The target was a peptidase M14 domain-containing protein from Megaselia scalaris.

Target sequence: MPMDNRMWRKTRQPHGDECVGTDPNRNSGFMFGFDGTSANPCSETFKGPYPFSEPEVAVLRDALLSLKGKIDFYLTLHSHGSYIIYPWGYAEIDAPNVDELETVAQAGYNAIFAHSGRKYKVGNSAKLMYPAAGASDDYAYAEAEARISYTMELPSGGKDGFDPPPKDIKEYVEESWVGIVAMAEKVIEIY

Starting nanobody (VHH), numbered sequentially along the chain: EVQLVESGGGLVQAGGSLRLSCAASGSTFNQVLSRWYRQAPGKQRELVASIGITGRTKYVDSVKGRFTISRDNAENTLYLQMNSLKPEDTAVYYCWDRPSLFIREDYWGQGTQVTVSS

All structures here were modeled, so every effect on binding is a prediction rather than a measurement.

## Design 1

Substituting R to N at position 35 and R to Q at position 104 was predicted to be severely damaging. The model could not place this variant reliably. In the starting design, binder R35 in CDR1 only grazed target I188. Binder R104 in CDR3 formed a salt bridge with target D72, hydrogen-bonded to the backbone of G69 and K70, and packed against K70, D72 and the like-charged R147. Losing that salt bridge may have mattered most, and the start remained the baseline.

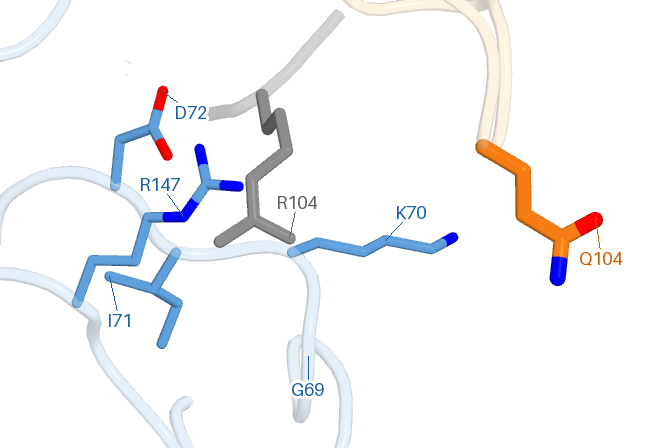
R to Q at position 104, laid onto the earlier pose near target G69, K70, D72 and R147, with the old side chain gray, the new one orange and target residues blue. Each close-up shows one of several predicted models, with close polar atoms joined by dashes; the discussion ignores those that don't recur across predictions.

## Design 2

With F to I at position 102 and R to D at position 104, the design ranked far lower. No dependable pose emerged. Binder F102 in CDR3 had paired its backbone with target D72 and F73 while packing against F73 and I180. Isoleucine lacks its ring, and aspartate at 104 would probably repel target D72.

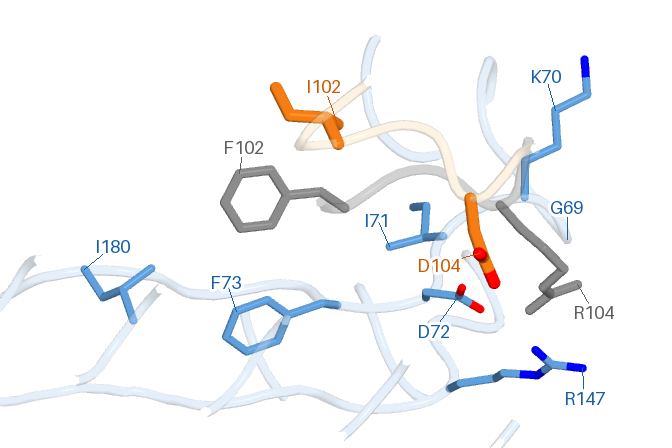
F to I at position 102 and R to D at position 104, laid onto the earlier pose near target D72, F73, R147 and I180.

## Design 3

K to L at position 58, in CDR2, was expected to hurt. Neither side chain touched the target consistently, so the contacts did not explain the drop.

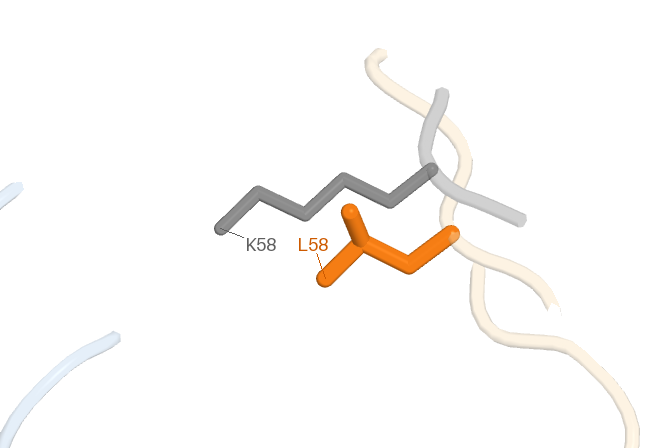
K to L at position 58, with no target residue close enough to draw.

## Design 4

The pairing of L to V at position 33 and R to Y at position 104 was much less likely to bind, by the model. Its placement was uncertain. Valine shortened a CDR1 side chain that had packed on target I188, and tyrosine offered no charge to target D72; either could have contributed.

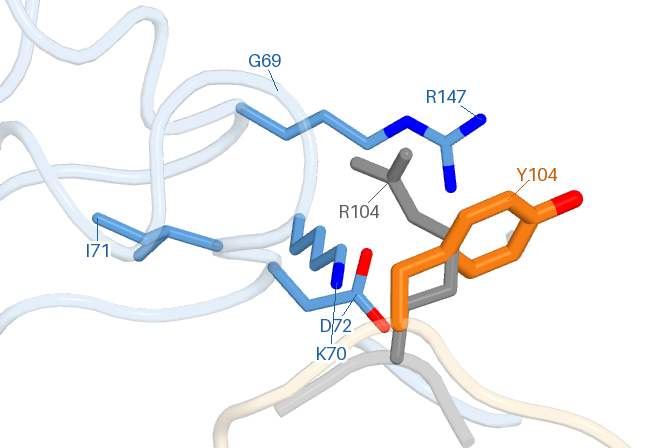
R to Y at position 104, near target G69, K70, D72 and R147.

## Design 5

L to P at position 101, in CDR3, was predicted to be tolerated, with little change in rank. Proline kept leucine's packing on target A184 and added I188, while binder I53 lost target W177. The gain and loss may have canceled, and the baseline stayed unchanged.

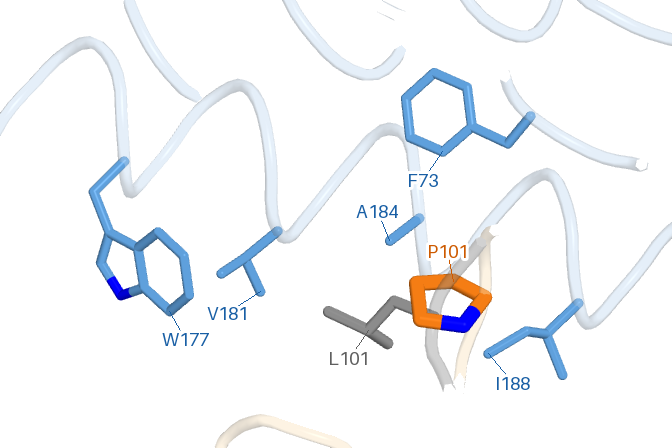
L to P at position 101, near target W177, V181, A184 and I188.

## Design 6

Together, G to P at position 52 and F to R at position 102 were expected to hurt badly. The model settled on no clear complex. Binder G52 in CDR2 had only brushed target E185, but proline could have strained the backbone there. Arginine would have brought a charge against the nonpolar target F73 and I180.

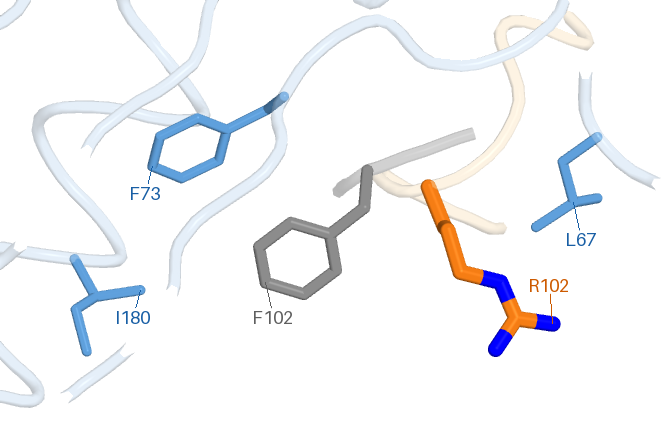
F to R at position 102, laid onto the earlier pose near target L67, F73 and I180.

## Design 7

A design with I to L at position 53, R to I at position 98 and F to G at position 102 ranked far lower. It lacked a trustworthy pose. Binder I53 in CDR2 had packed on target W177 and V181, and binder R98 in CDR3 had formed a salt bridge with target D72 and packed on I188. Removing both that charge and the ring at 102 plausibly cost more than the conservative substitution at 53.

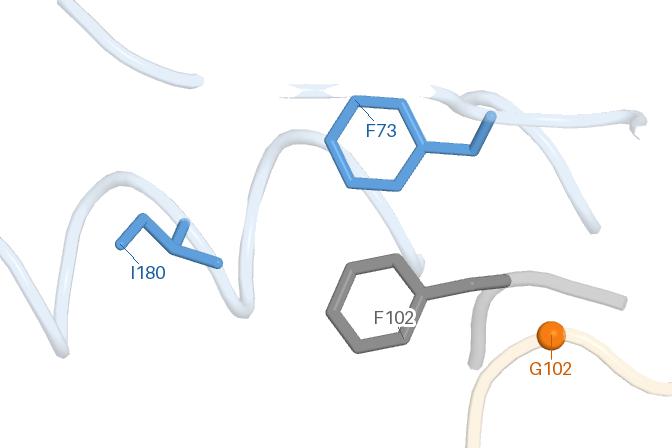
F to G at position 102, near target F73 and I180.

## Design 8

N to P at position 30, L to A at position 33 and G to F at position 52 were predicted to be advantageous, and became part of the baseline. Binder F52 packed on target E185 and E189, along a helix that glycine had scarcely reached. Binder A33 still packed on target I188, and position 30 in CDR1 stayed out of steady contact.

Elsewhere, binder R35 gained a hydrogen bond to the backbone of target I188, and binder T54 gained one to target E185. Binder R56 added target E189 to its existing salt bridge with E185, while binder I53 stopped packing on target W177 and V181. The smaller alanine may have let the nanobody settle differently around the new ring, although no substitution was tested alone.

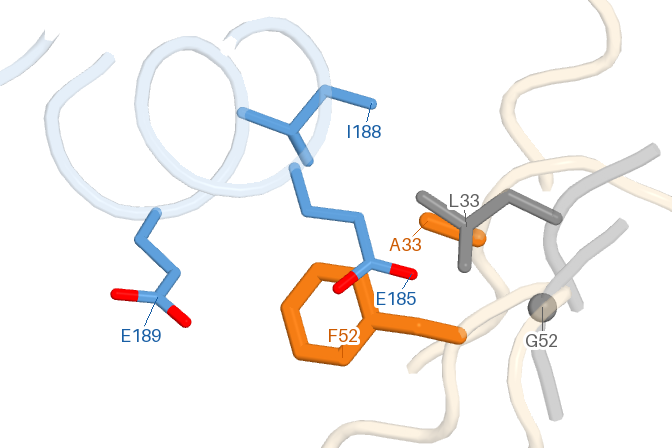
G to F at position 52 and L to A at position 33, near target E185, I188 and E189.

## Design 9

Combining F to P at position 52, R to W at position 56 and R to L at position 104 was predicted to be highly damaging. No convincing pose remained. The substitutions removed the ring lying on the target helix and the charges paired with target E185, E189 and D72, which probably weakened both sides of the interface.

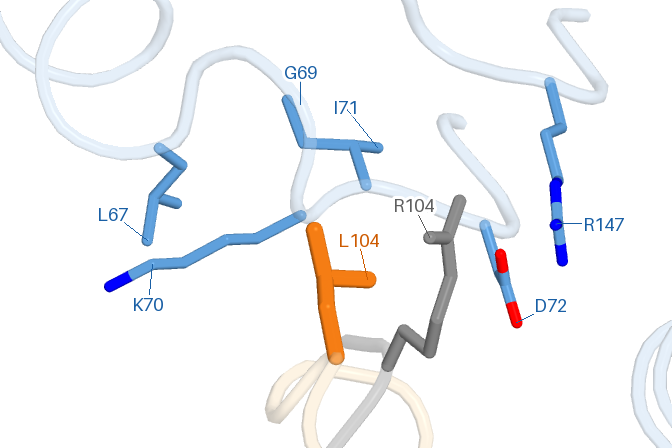
R to L at position 104, laid onto the earlier pose near target L67, K70, D72 and R147.

## Design 10

L to M at position 101 was expected to help, and was carried forward. In the baseline, leucine packed on target W177 and A184; methionine kept both and reached V181 too. Its flexible, unbranched chain presumably fitted this hydrophobic helix face better. Binder T54 also gained a backbone hydrogen bond to target E185.

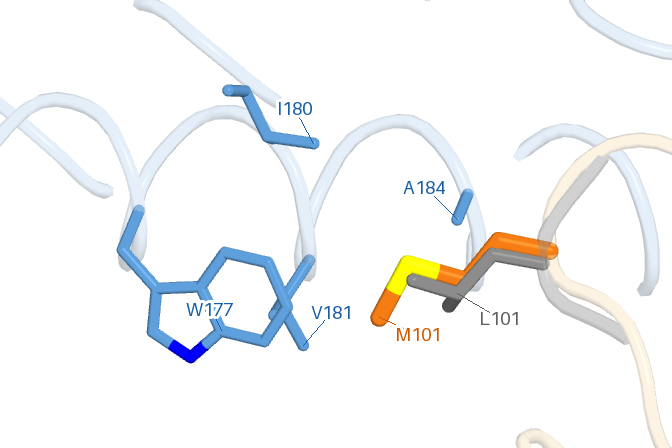
L to M at position 101, near target W177, I180, V181 and A184.

## Design 11

With I to M at position 53 and K to L at position 58, the design ranked higher and became the baseline. Binder M53 packed on target V181, which isoleucine had been only skimming. Binder L58 packed on target E189, which lysine had hardly met. The same leucine had been expected to hurt in design 3, where it made no steady contact, so either its surroundings now suited it or methionine outweighed its cost.

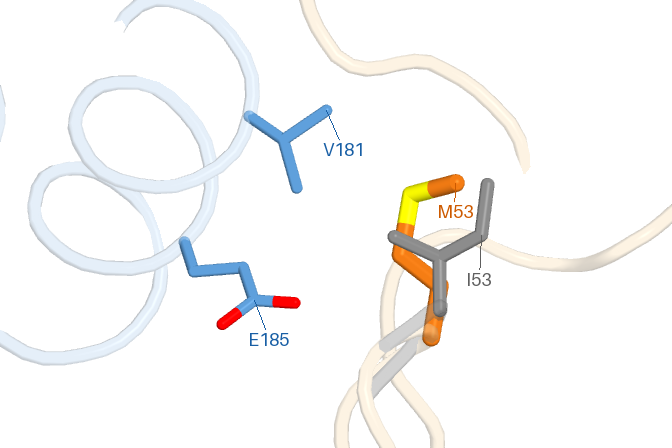
I to M at position 53, near target V181 and E185.

## Design 12

F to D at position 52 with R to I at position 104 made binding far less likely, by the model. The complex could not be positioned with confidence. Binder F52 had covered target E185, I188 and E189, where aspartate would probably be repelled by the two glutamates. Isoleucine could not replace the salt bridge to target D72.

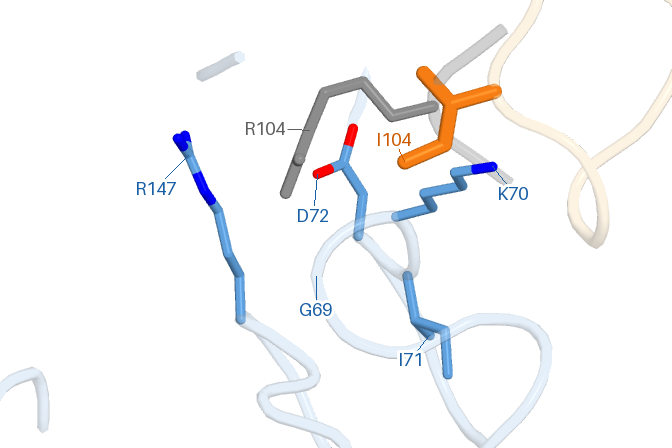
R to I at position 104, near target G69, K70, D72 and R147.

## Design 13

V to M at position 32, in CDR1, left the rank about the same. Methionine extended valine's packing on target I188 to A184 and E185. The extra contact brought no predicted benefit, and the baseline kept valine.

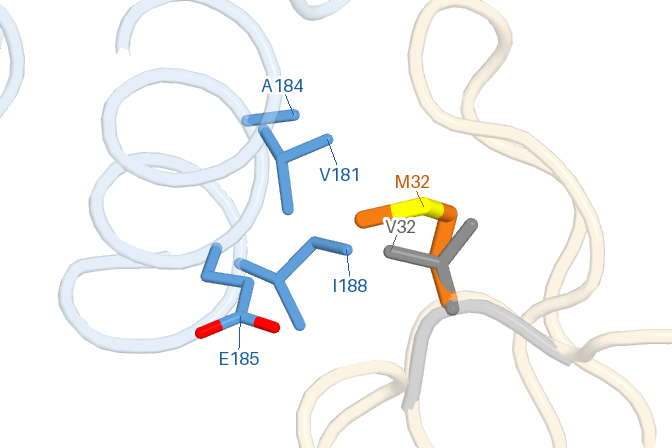
V to M at position 32, near target V181, A184, E185 and I188.

## Design 14

Q to P at position 31, in CDR1, and P to Y at position 99, in CDR3, were predicted to be advantageous. Both joined the baseline. Neither position contacted the target steadily before or after, so the contacts gave no explanation; an effect on loop shape was one possibility.

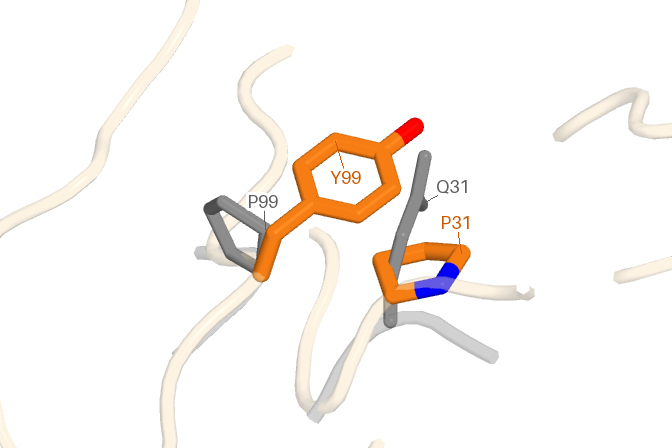
Q to P at position 31 and P to Y at position 99, with no target residue close enough to draw.

## Design 15

Substituting T to K at position 54 and R to W at position 104 was expected to hurt greatly. The model found no reliable arrangement. Binder T54 in CDR2 had packed on target E185 and made two hydrogen bonds to it, a close fit that lysine might have disrupted despite its complementary charge. Tryptophan put an uncharged, bulky ring where arginine had paired with target D72.

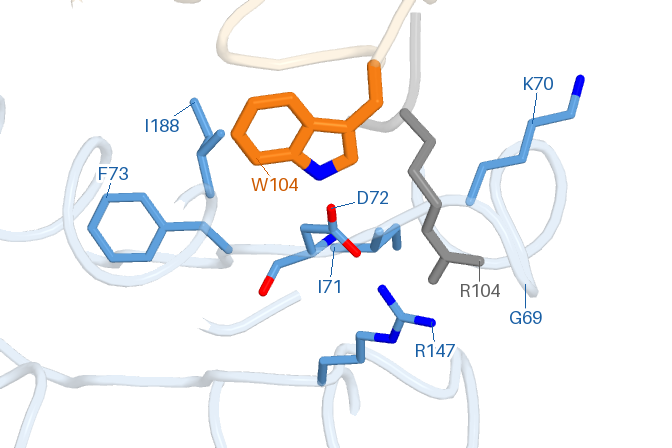
R to W at position 104, laid onto the earlier pose near target K70, D72, F73 and R147.

## Design 16

A to R at position 33 and R to K at position 104 ranked far lower. The pose was again unresolved. Lysine kept the positive charge but lacked arginine's broad hydrogen-bonding group. Arginine at 33 might also have crowded target I188, so the result did not show that lysine alone was harmful.

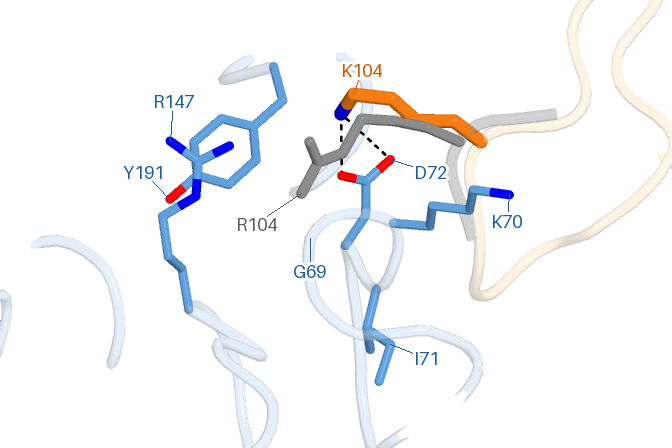
R to K at position 104, near target G69, K70, D72 and R147.

## Design 17

L to N at position 58, R to Y at position 98 and E to L at position 105 were predicted to be damaging. Binder N58 retained little of leucine's packing on target E189. Binder Y98 kept target I188 and added Y191, but traded the salt bridge with D72 for a hydrogen bond. Position 105 in CDR3 had no steady contact either way, and binder R104 stopped packing on target K70. The losses apparently outweighed the new contact.

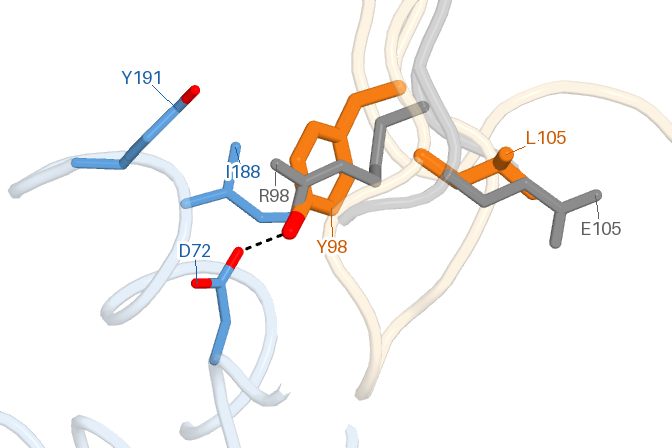
R to Y at position 98 and E to L at position 105, near target D72, I188 and Y191.

## What the predictions favored

Design 14 was the best overall, ranking far above the start with a confidently modeled interface. It carried the substitutions from designs 8, 10, 11 and 14.

Final sequence: EVQLVESGGGLVQAGGSLRLSCAASGSTFPPVASRWYRQAPGKQRELVASIFMTGRTLYVDSVKGRFTISRDNAENTLYLQMNSLKPEDTAVYYCWDRYSMFIREDYWGQGTQVTVSS

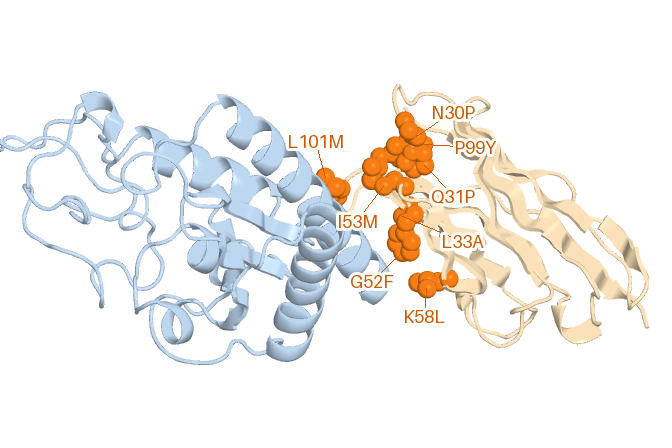
The final complex, with the target pale blue, the binder pale orange and side chains that differ from the start as orange spheres.

The predictions favored a binder that gripped two parts of the target. At the target's loop and strand around D72 and F73, binder R98 and R104 supplied positive charge, F102 supplied a ring and backbone pairing, and I103 packed on nearby L67.

Along the target helix, flexible hydrophobic side chains were favored: binder M101 against W177, V181 and A184, and M53 against V181. Binder V32, A33 and W96 packed on target I188, whose backbone bonded to binder R35. Target E185 and E189 were met by an aromatic ring at binder position 52, a small hydrogen-bonding threonine at 54, arginine at 56 and leucine at 58.

The predictions argued against replacing binder R104 or F102: every such design ranked far lower, though each carried other substitutions too. With the same caveat, they disfavored removing the charge at binder position 98 or 56, placing proline or an acid at 52, and putting long charged side chains at 33 or 54.